Engineer: The target is a DUF3104 domain-containing protein from Cyanobacteriota: MPPIFLSVKAGMTVICGSTETDDWWMADVIHVDGGARNPGVPTLFQVADVDDGTVRWICADLVTHIVPRV

The starting antibody Fv, numbered sequentially along each chain, is: VH: EVQLQQSGAELVRPGASVKLSCTASGFTISSYVMHWVKQRPEQGLEWIGRINLRYGDIRYAPKFQDKATITADTSSNTAYLQLSSLTSEDTAVYYCTRFKRRKGKREEYWGQGTTLTVSS VL: DIQMTQTTSSLSASLGDRVTISCRASQDIIKILNWYQQKPDGTVKLLIYYASKLASGVPSRFSGSGSGTDYSLTISNLEQEDIATYFCQQDFAYPYTFGGGTKLEIK

The two are predicted to dock like this:
């Protein structure tokens, strides 16, 4: 299976961190930064924490779930 | 000593607009996401939307997209819910709320609610 | 929208009973589900978050369980103060949604 972060796009909501360890949090994706050598492989996401609004850049592989569209 | 103090009860006529307020103490609203919830006895609880002041983003539930306007004034530490073109379906108790997860822990605070009555 | 369904709208029980309230999501919400208590005076209180985690200050006779689409709240050793309406809620996907509520009454 390809890594889930390859499917992340701006406007999605994601889960960061493992839901099995209590270290997870949810964020709205603002920006997806593609790699310089491989633009189709994201390296960093700019996100806003859904609870307190904090904007930060995270490594793409921190994403463990994408919230499905309903 | 976090508190969310909401404005008093409102009695308004159909077709009018109303602006409900939620004033925070013990924290700065610009450091959190503020939510609004509607409650009617027969319809239960409905999430209206939320405002993220750090990013400047507002989201509404689809059914409230053309009914509600959420704003905030950071200088008065107050969030607002404006409701337009009022009908009897807007008669409800309205709550503001704030919550935050900390390493799997959830902290949650609710205002006391504001009763809105729309009556002709 | 993710629909949250509480098929039991009213439940009658005796003091000391064990009661279970069910909640079903229209799709997998991966345990991102909360339980709230609303007292007759209108006060809303968080009981359970992440399907099974007990909120601060909530008595241990409350417990939550479930995964996927099926969740439940259990109240053991029912007390008078537990007379309330209980709502499940998902905050996994926008718009956040609540179940219709289950009103608990004492016989």
């Amino acid at each position: 299976m390809p890594p889930i972060f390859l499917s992340v796009k701006a406007g999605m909501t994601v889960i960061c961190g493992s839901t099995e360890t209590d270290d997870w949090w949810m964020a709205d994706v603002i920006h997806v930064d593609g790699g310089a050598r491989n633009p189709g492989v994201p390296t960093l996401f700019q996100v806003a924490d859904v609870d307190d609004g904090t904007v930060r850049w995270i490594c793409a592989d921190l994403v463990t779930h994408i919230v499905p569209r309903v | 000593e976090v508190q969310l103090q909401q404005s008093g009860a409102e009695l308004v006529r159909p077709g009018a607009s109303v602006k409900l307020s939620c004033t925070a103490s013990g924290f700065t609203i610009s450091s959190y996401v503020m939510h609004w919830v509607k409650q009617r006895p027969e319809q239960g609880l409905e999430w209206i939307g939320r405002i993220n002041l750090r990013y400047g983003d507002i989201r509404y539930a689809p059914k409230f997209q053309d009914k509600a306007t959420i704003t905030a004034d950071t200088s008065s530490n107050t969030a607002y819910l404006q409701l337009s073109s009022l009908t009897s379906e807007d008669t409800a108790v309205y709550y503001c709320t704030r919550f935050k997860r900390r390493k799997g822990k959830r902290e949650e605070y609710w205002g006391q609610g504001t009763t809105l009555t729309v009556s002709s | 929208d993710i629909q949250m369904t509480q098929t039991t709208s009213s439940l009658s029980a005796s003091l000391g009973d064990r009661v279970t309230i069910s909640c079903r999501a229209s799709q997998d919400i991966i345990k991102i589900l909360n339980w709230y208590q609303q007292k007759p005076d209108g006060t809303v209180k968080l009981l359970i978050y992440y399907a099974s985690k007990l909120a601060s200050g909530v008595p241990s006779r409350f417990s939550g369980s479930g995964s996927g689409t099926d969740y439940s709240l259990t109240i053991s050793n029912l007390e008078q103060e537990d007379i309330a309406t209980y709502f499940c809620q998902q905050d996994f996907a926008y718009p956040y949604t609540f179940g219709g509520g289950t009103k608990l009454e004492i016989k």

Analyst: All structures and binding effects here are model predictions, not experimental findings.

Engineer: Might the heavy Y32→L/R50→Q plus light I30→T mutant be expected to bind more poorly?

Analyst: Yes, poorer binding is expected. Heavy Q50 gives up arginine's salt bridge to target D28, although heavy R59 picks that residue up. Light T30 leaves target H65, and heavy position 32 stays marginal. The mutations come together, so none can be blamed individually.

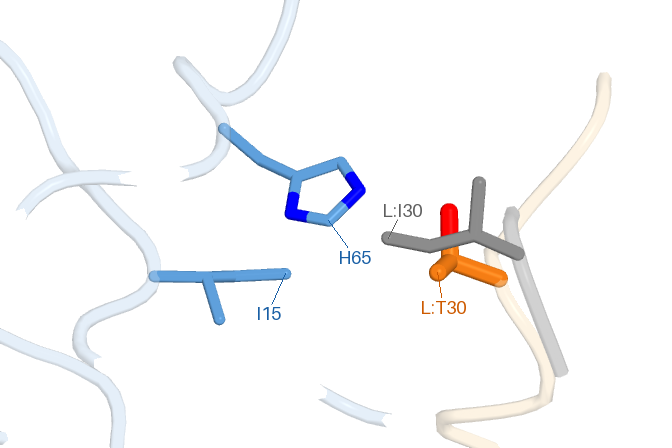
Light I30→T near target I15 and H65, with the old side chain gray, the new one orange and target residues blue. Only one of the repeated predictions is pictured each time, with dashes for its possible hydrogen bonds; a bond that most other predictions lack is treated as absent in the text.

Engineer: How does heavy R54→W plus light I30→Y look for binding?

Analyst: Poor; predicted binding deteriorates. In CDR-H2, tryptophan lies against target G53, T54 and V55 but loses arginine's hydrogen bond to the D52 backbone. Light Y30 still meets target H65. Extra aromatic surface may not repay losing a positive, hydrogen-bonding group beside an acidic loop.

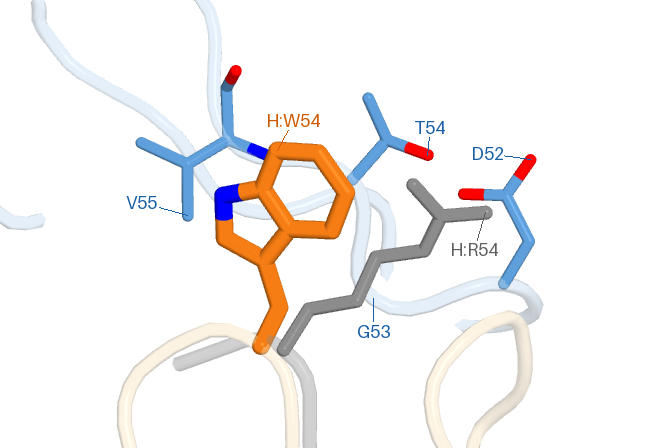
Heavy R54→W with target D52, G53, T54 and V55.

Engineer: Is heavy R50→K affinity-enhancing, affinity-reducing or neutral?

Analyst: Neutral, as modelled. Lysine keeps the salt bridge to target D28, and heavy R59 joins in. Either positive side chain seems adequate here. The template stays.

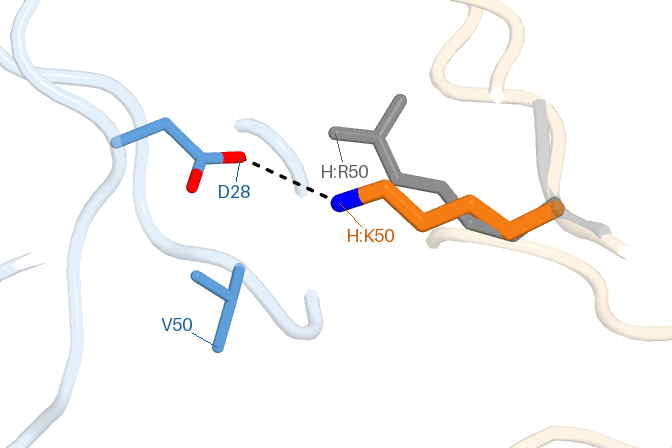
Heavy R50→K with target D28 and V50.

Engineer: Should heavy E107→F plus light Y96→F be avoided?

Analyst: Yes, predicted binding drops sharply. Heavy position 107 has no stable target contact either way, and light Y96 only grazed target V50. Elsewhere in CDR-H3, heavy G104 loses its backbone bond to target D22, and heavy F99 and R101 lose packing against D51. The damage may be indirect, through loop shape.

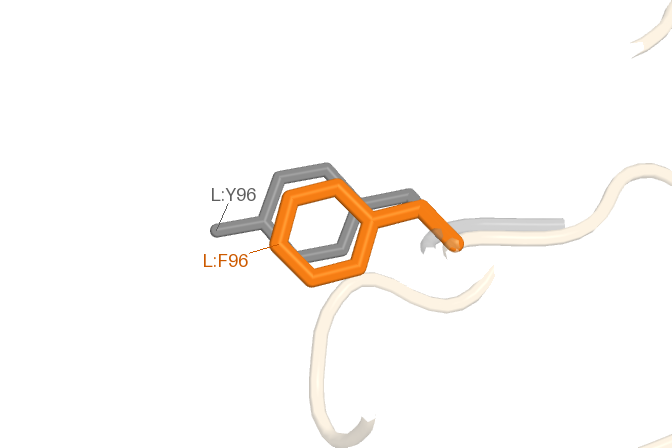
Light Y96→F, with the old binder overlaid on the new pose and no target residue near enough to draw.

Engineer: Does heavy K100→Y give the target a stronger partner than the template?

Analyst: No, a computationally equivalent one. Tyrosine still rests against target D51 and D52, without lysine's salt bridge to D52. That charge pair appears dispensable when a ring covers the same spot.

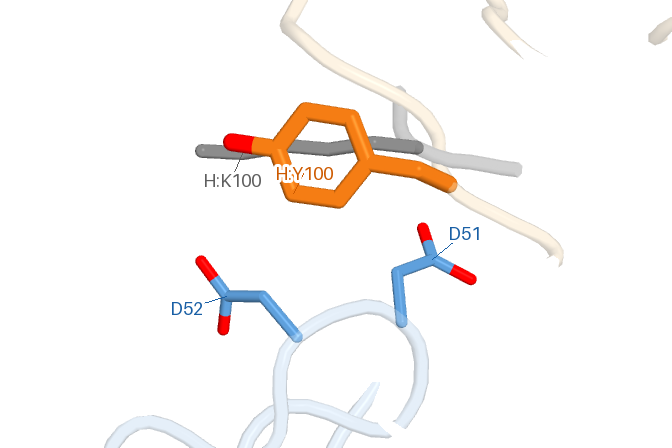
Heavy K100→Y with target D51 and D52.

Engineer: Is binding preserved, improved or reduced following heavy N52→V/K103→R?

Analyst: Greatly reduced, in the prediction. Heavy K103 only skimmed target D22; arginine pairs with D23 and meets W25, but approaches the like-charged R56. Heavy V52, like the asparagine, makes little contact. Backbone bonds from heavy V33 to target D51 and heavy G104 to target D22 vanish, which may outweigh the new salt bridge.

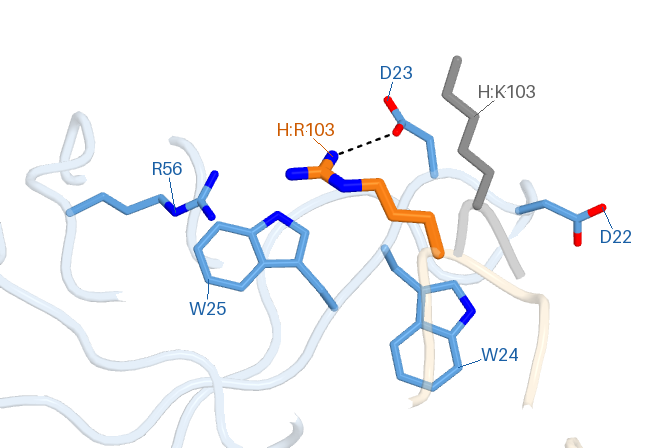
Heavy K103→R with target D22, D23, W24, W25 and R56.

Engineer: Would heavy K103→G alone be expected to weaken binding?

Analyst: No, it should bind better. Glycine replaces a lysine that made little contact and forms a backbone-to-backbone hydrogen bond with target W24, while heavy R102 settles against target D23. Its flexibility probably lets CDR-H3 fit more closely. This mutant becomes the template.

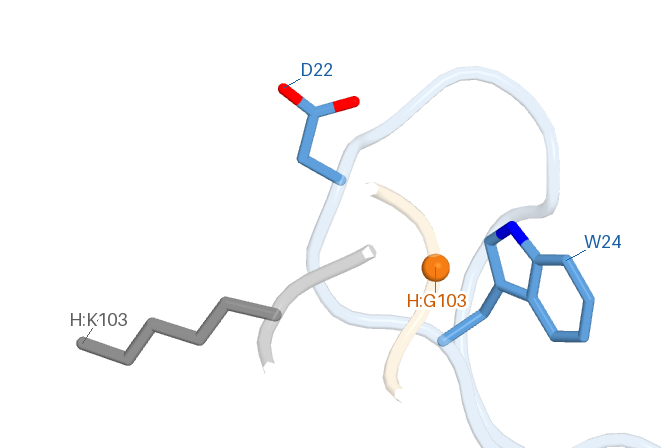
Heavy K103→G with target D22 and W24, the old binder overlaid on the new pose.

Engineer: What is the outlook for light Y50→N/Y96→R?

Analyst: Unfavorable; modelled binding declines. In CDR-L2, asparagine keeps contact with target W24 but loses tyrosine's hydrogen bond to the T19 backbone, plausibly for lack of reach. Light R96 finds no lasting partner, and heavy K100 lets go of target D52.

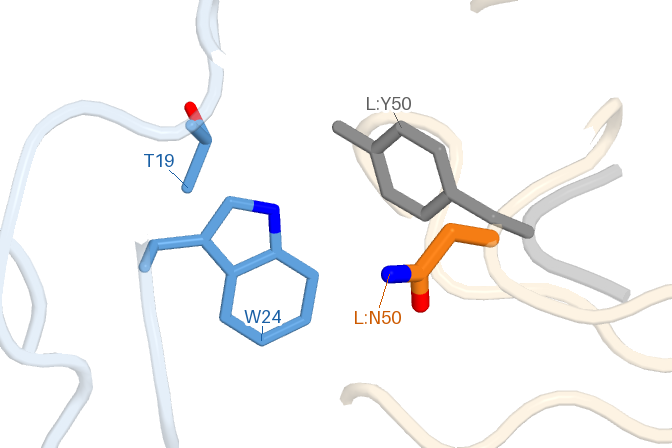
Light Y50→N with target T19 and W24.

Engineer: How would you classify heavy N52→K for affinity?

Analyst: Strongly affinity-reducing, by prediction. Where asparagine sat lightly, lysine gains a salt bridge to target D28, a hydrogen bond to the A48 backbone and contact with V50. However, heavy R54 loses its bond to the target D52 backbone, and heavy K100 and R102 lose packing. A long side chain here seems to displace its neighbors.

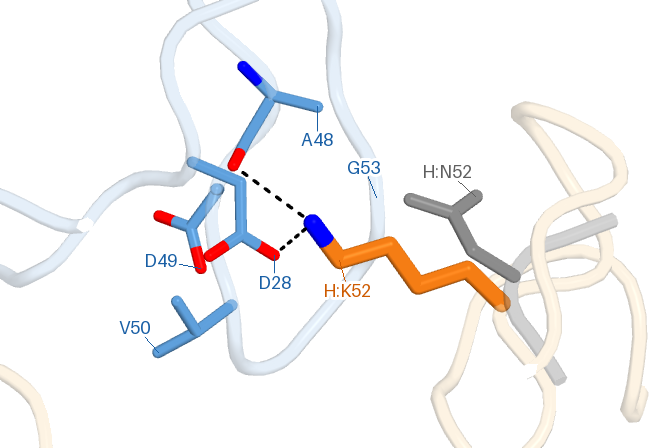
Heavy N52→K with target D28, A48, D49, V50 and G53.

Engineer: Is light F92→V one to avoid?

Analyst: Yes, expected binding falls. This CDR-L3 phenylalanine spans target V67 and P68, whereas valine reaches only V67. The hydrophobic patch apparently rewards the larger side chain.

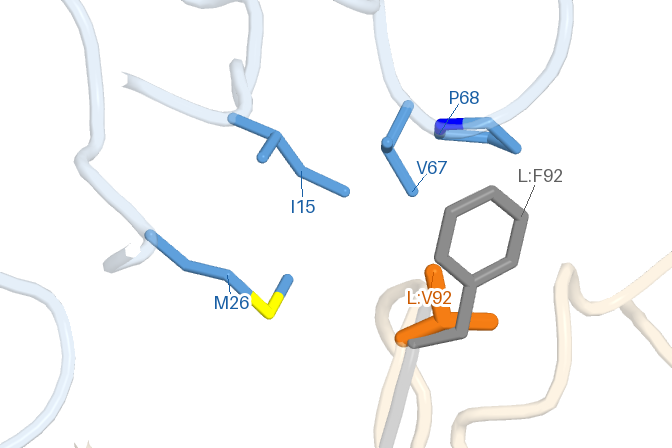
Light F92→V with target I15, M26, V67 and P68.

Engineer: Does heavy R101→H plus light Y50→F/Y94→F make a stronger partner?

Analyst: No, a much weaker one is predicted. Heavy H101 gains contact with target M26 and V50 but loses the salt bridge to D51. Without their hydroxyls, light F50 and F94 drop the hydrogen bonds to target T19 and D28, and F94 moves toward the target's C-terminus. The new contacts seem a poor exchange for these polar anchors, though their separate worth is unresolved.

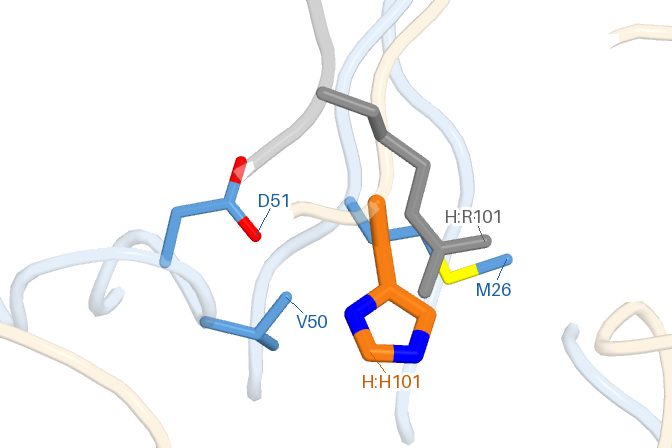
Heavy R101→H with target M26, V50 and D51, the old binder overlaid on the new pose.

Engineer: Does heavy V33→A plus light Q27→Y preserve, improve or reduce binding?

Analyst: Predicted binding improves. In CDR-H1, alanine gives up valine's contact with target V50 and D52 but keeps the backbone bond to D51. In CDR-L1, tyrosine covers target P68 as well as the V70 that glutamine reached, and rings often sit well against proline. Either change could be responsible, and both enter the template.

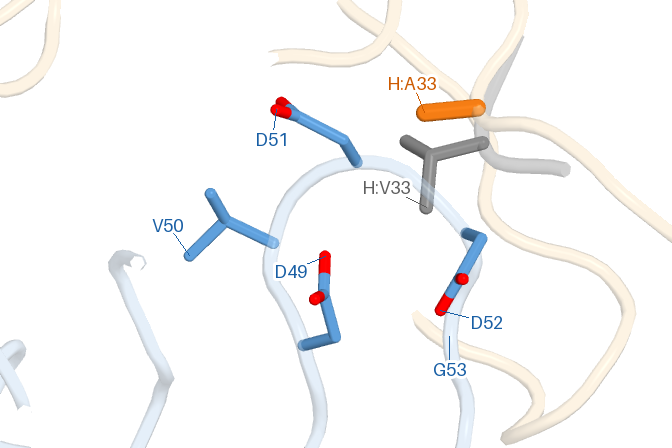
Heavy V33→A with target D49, V50, D51, D52 and G53.

Engineer: Might heavy F99→H plus light Y27→N/I30→P bind more poorly?

Analyst: No, binding is predicted to be similar. Heavy H99 trades packing against target D51 for a hydrogen bond to it. Light N27 largely withdraws from target P68 and V70, and light P30 leaves H65. The new bond may offset those losses, but the contacts don't settle it. The template is unchanged.

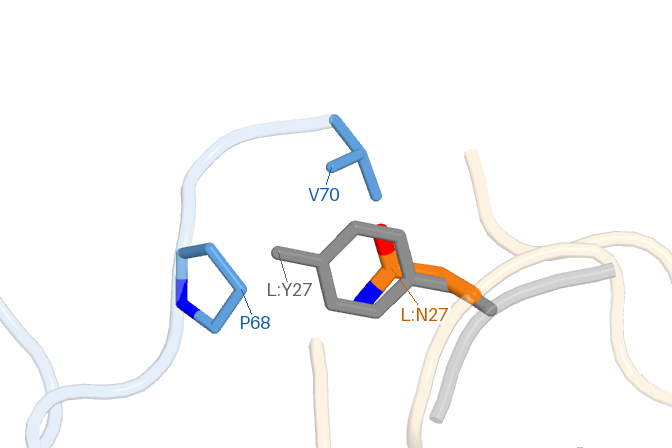
Light Y27→N with target P68 and V70.

Engineer: How does heavy S31→N/F99→R plus light F92→H look?

Analyst: Poor, with weaker binding computed. Heavy R99 loses contact with target D51 despite its complementary charge, and heavy position 31 remains peripheral. Light H92 keeps target V67 and P68 but loses I15, consistent with that patch preferring a large, nonpolar ring.

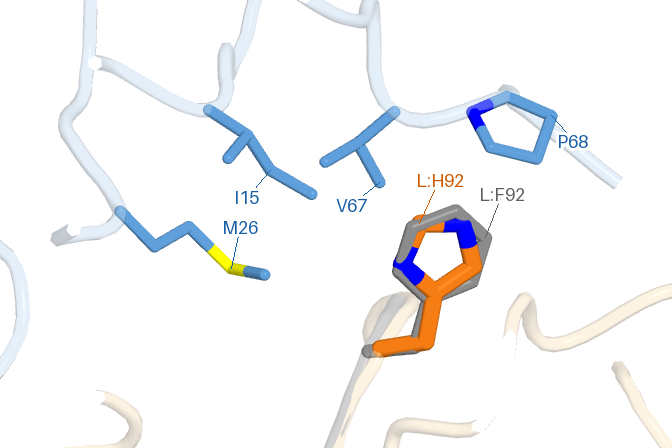
Light F92→H with target I15, M26, V67 and P68.

Engineer: Would you class heavy R50→K/N52→T/K100→Y as enhancing, reducing or neutral?

Analyst: Affinity-enhancing, as predicted. Heavy K50 switches from the target D28 salt bridge to a hydrogen bond with the V50 backbone. Heavy T52 sits loosely, giving up the bond to target G53 that asparagine makes in this template. Heavy Y100 covers target D51 and D52 without lysine's salt bridge.

R50→K and K100→Y were each neutral earlier, but N52→T is never tested alone and the template has since changed, so the gain belongs to the set. All three carry forward.

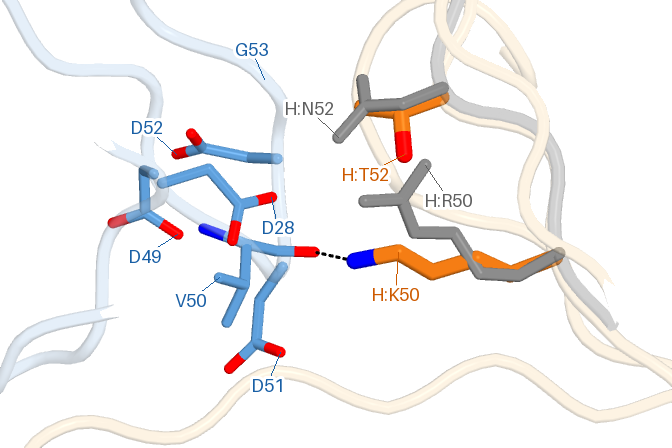
Heavy N52→T/R50→K with target D28, D49, V50, D51, D52 and G53.

Engineer: Should we steer clear of heavy R102→G plus light F92→V/Y94→N?

Analyst: Yes, modelled binding drops. Glycine strips away heavy R102's salt bridge to target D49 and its contact with D23 and W25, though it also removes a like charge near R56. Light V92 again misses target P68, and light N94 loses the hydrogen bond to D28. All three shorten side chains that were in use.

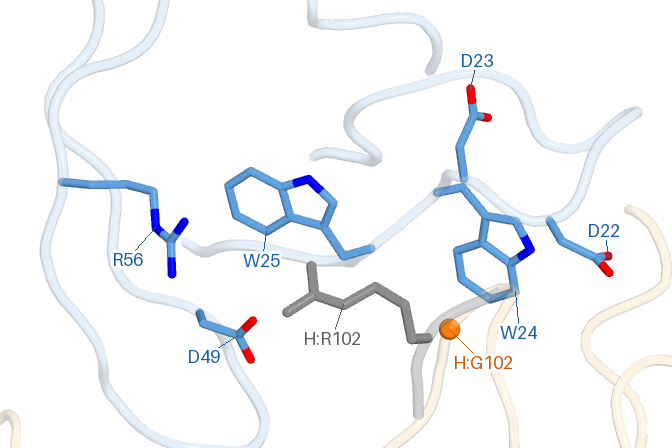
Heavy R102→G with target D22, D23, W24, W25, D49 and R56.

Engineer: Is heavy S31→N/K50→E/R54→T a stronger partner than the template?

Analyst: No, it is expected to be weaker. Heavy E50 loses the bond to the target V50 backbone, and light Y94 releases target D28. Heavy T54 bonds to the target D52 backbone but forfeits arginine's salt bridge there and its hydrogen bond to target T54. Heavy N31 remains marginal. Making CDR-H2 more negative probably suits this acidic surface badly.

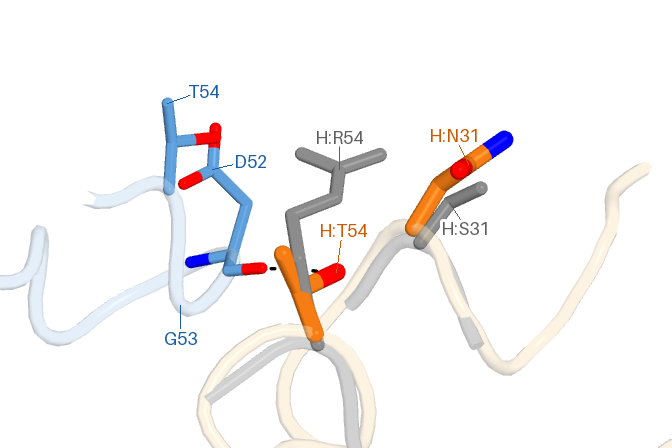
Heavy R54→T/S31→N with target D52, G53 and T54.

Engineer: Which design is best overall?

Analyst: The one carrying heavy V33→A/R50→K/N52→T/K100→Y/K103→G and light Q27→Y. It is predicted to bind far better than the start, with a confidently modelled interface. Its sequence is: VH: EVQLQQSGAELVRPGASVKLSCTASGFTISSYAMHWVKQRPEQGLEWIGKITLRYGDIRYAPKFQDKATITADTSSNTAYLQLSSLTSEDTAVYYCTRFYRRGGKREEYWGQGTTLTVSS VL: DIQMTQTTSSLSASLGDRVTISCRASYDIIKILNWYQQKPDGTVKLLIYYASKLASGVPSRFSGSGSGTDYSLTISNLEQEDIATYFCQQDFAYPYTFGGGTKLEIK

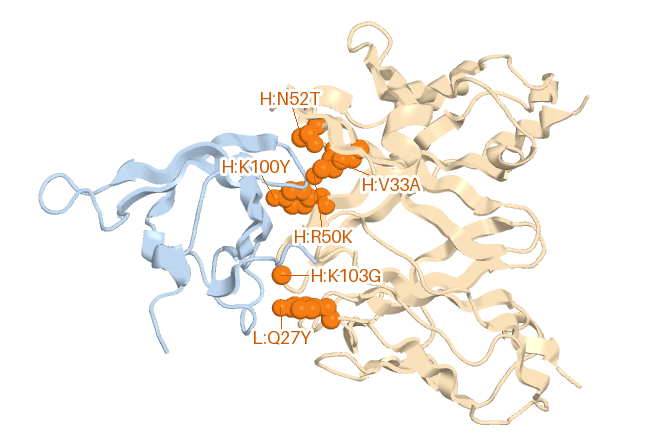
The final complex, with the target pale blue, the binder pale orange and side chains that differ from the start as orange spheres.

Engineer: What does this target want from a binder?

Analyst: The predictions favor positive and aromatic side chains around its acidic residues. Heavy R101, R54, R102 and R59 pair with target D51, D52, D49 and D28, respectively. Heavy F99 and Y100 lie against target D51, heavy A33 holds its backbone, and heavy Y55 covers target I30 and V55. Heavy position 50 works with lysine or arginine, position 52 with compact, polar asparagine or threonine, and position 103 with glycine, whose backbone meets target W24.

On the light chain, the predictions favor phenylalanine at 92 against target V67 and P68, and tyrosines at 50 and 94 for hydrogen bonds to target T19 and D28. Light Y27 covers the target's tail, though a mutant lacking it fares about as well.

The clearest things to avoid are lysine at heavy 52 and valine at light 92. Combined mutants also caution against acid at heavy 50, removing the anchoring arginines or tyrosine hydroxyls, and replacing heavy E107 and light Y96 together. A new salt bridge is not expected to help if it costs the neighboring contacts.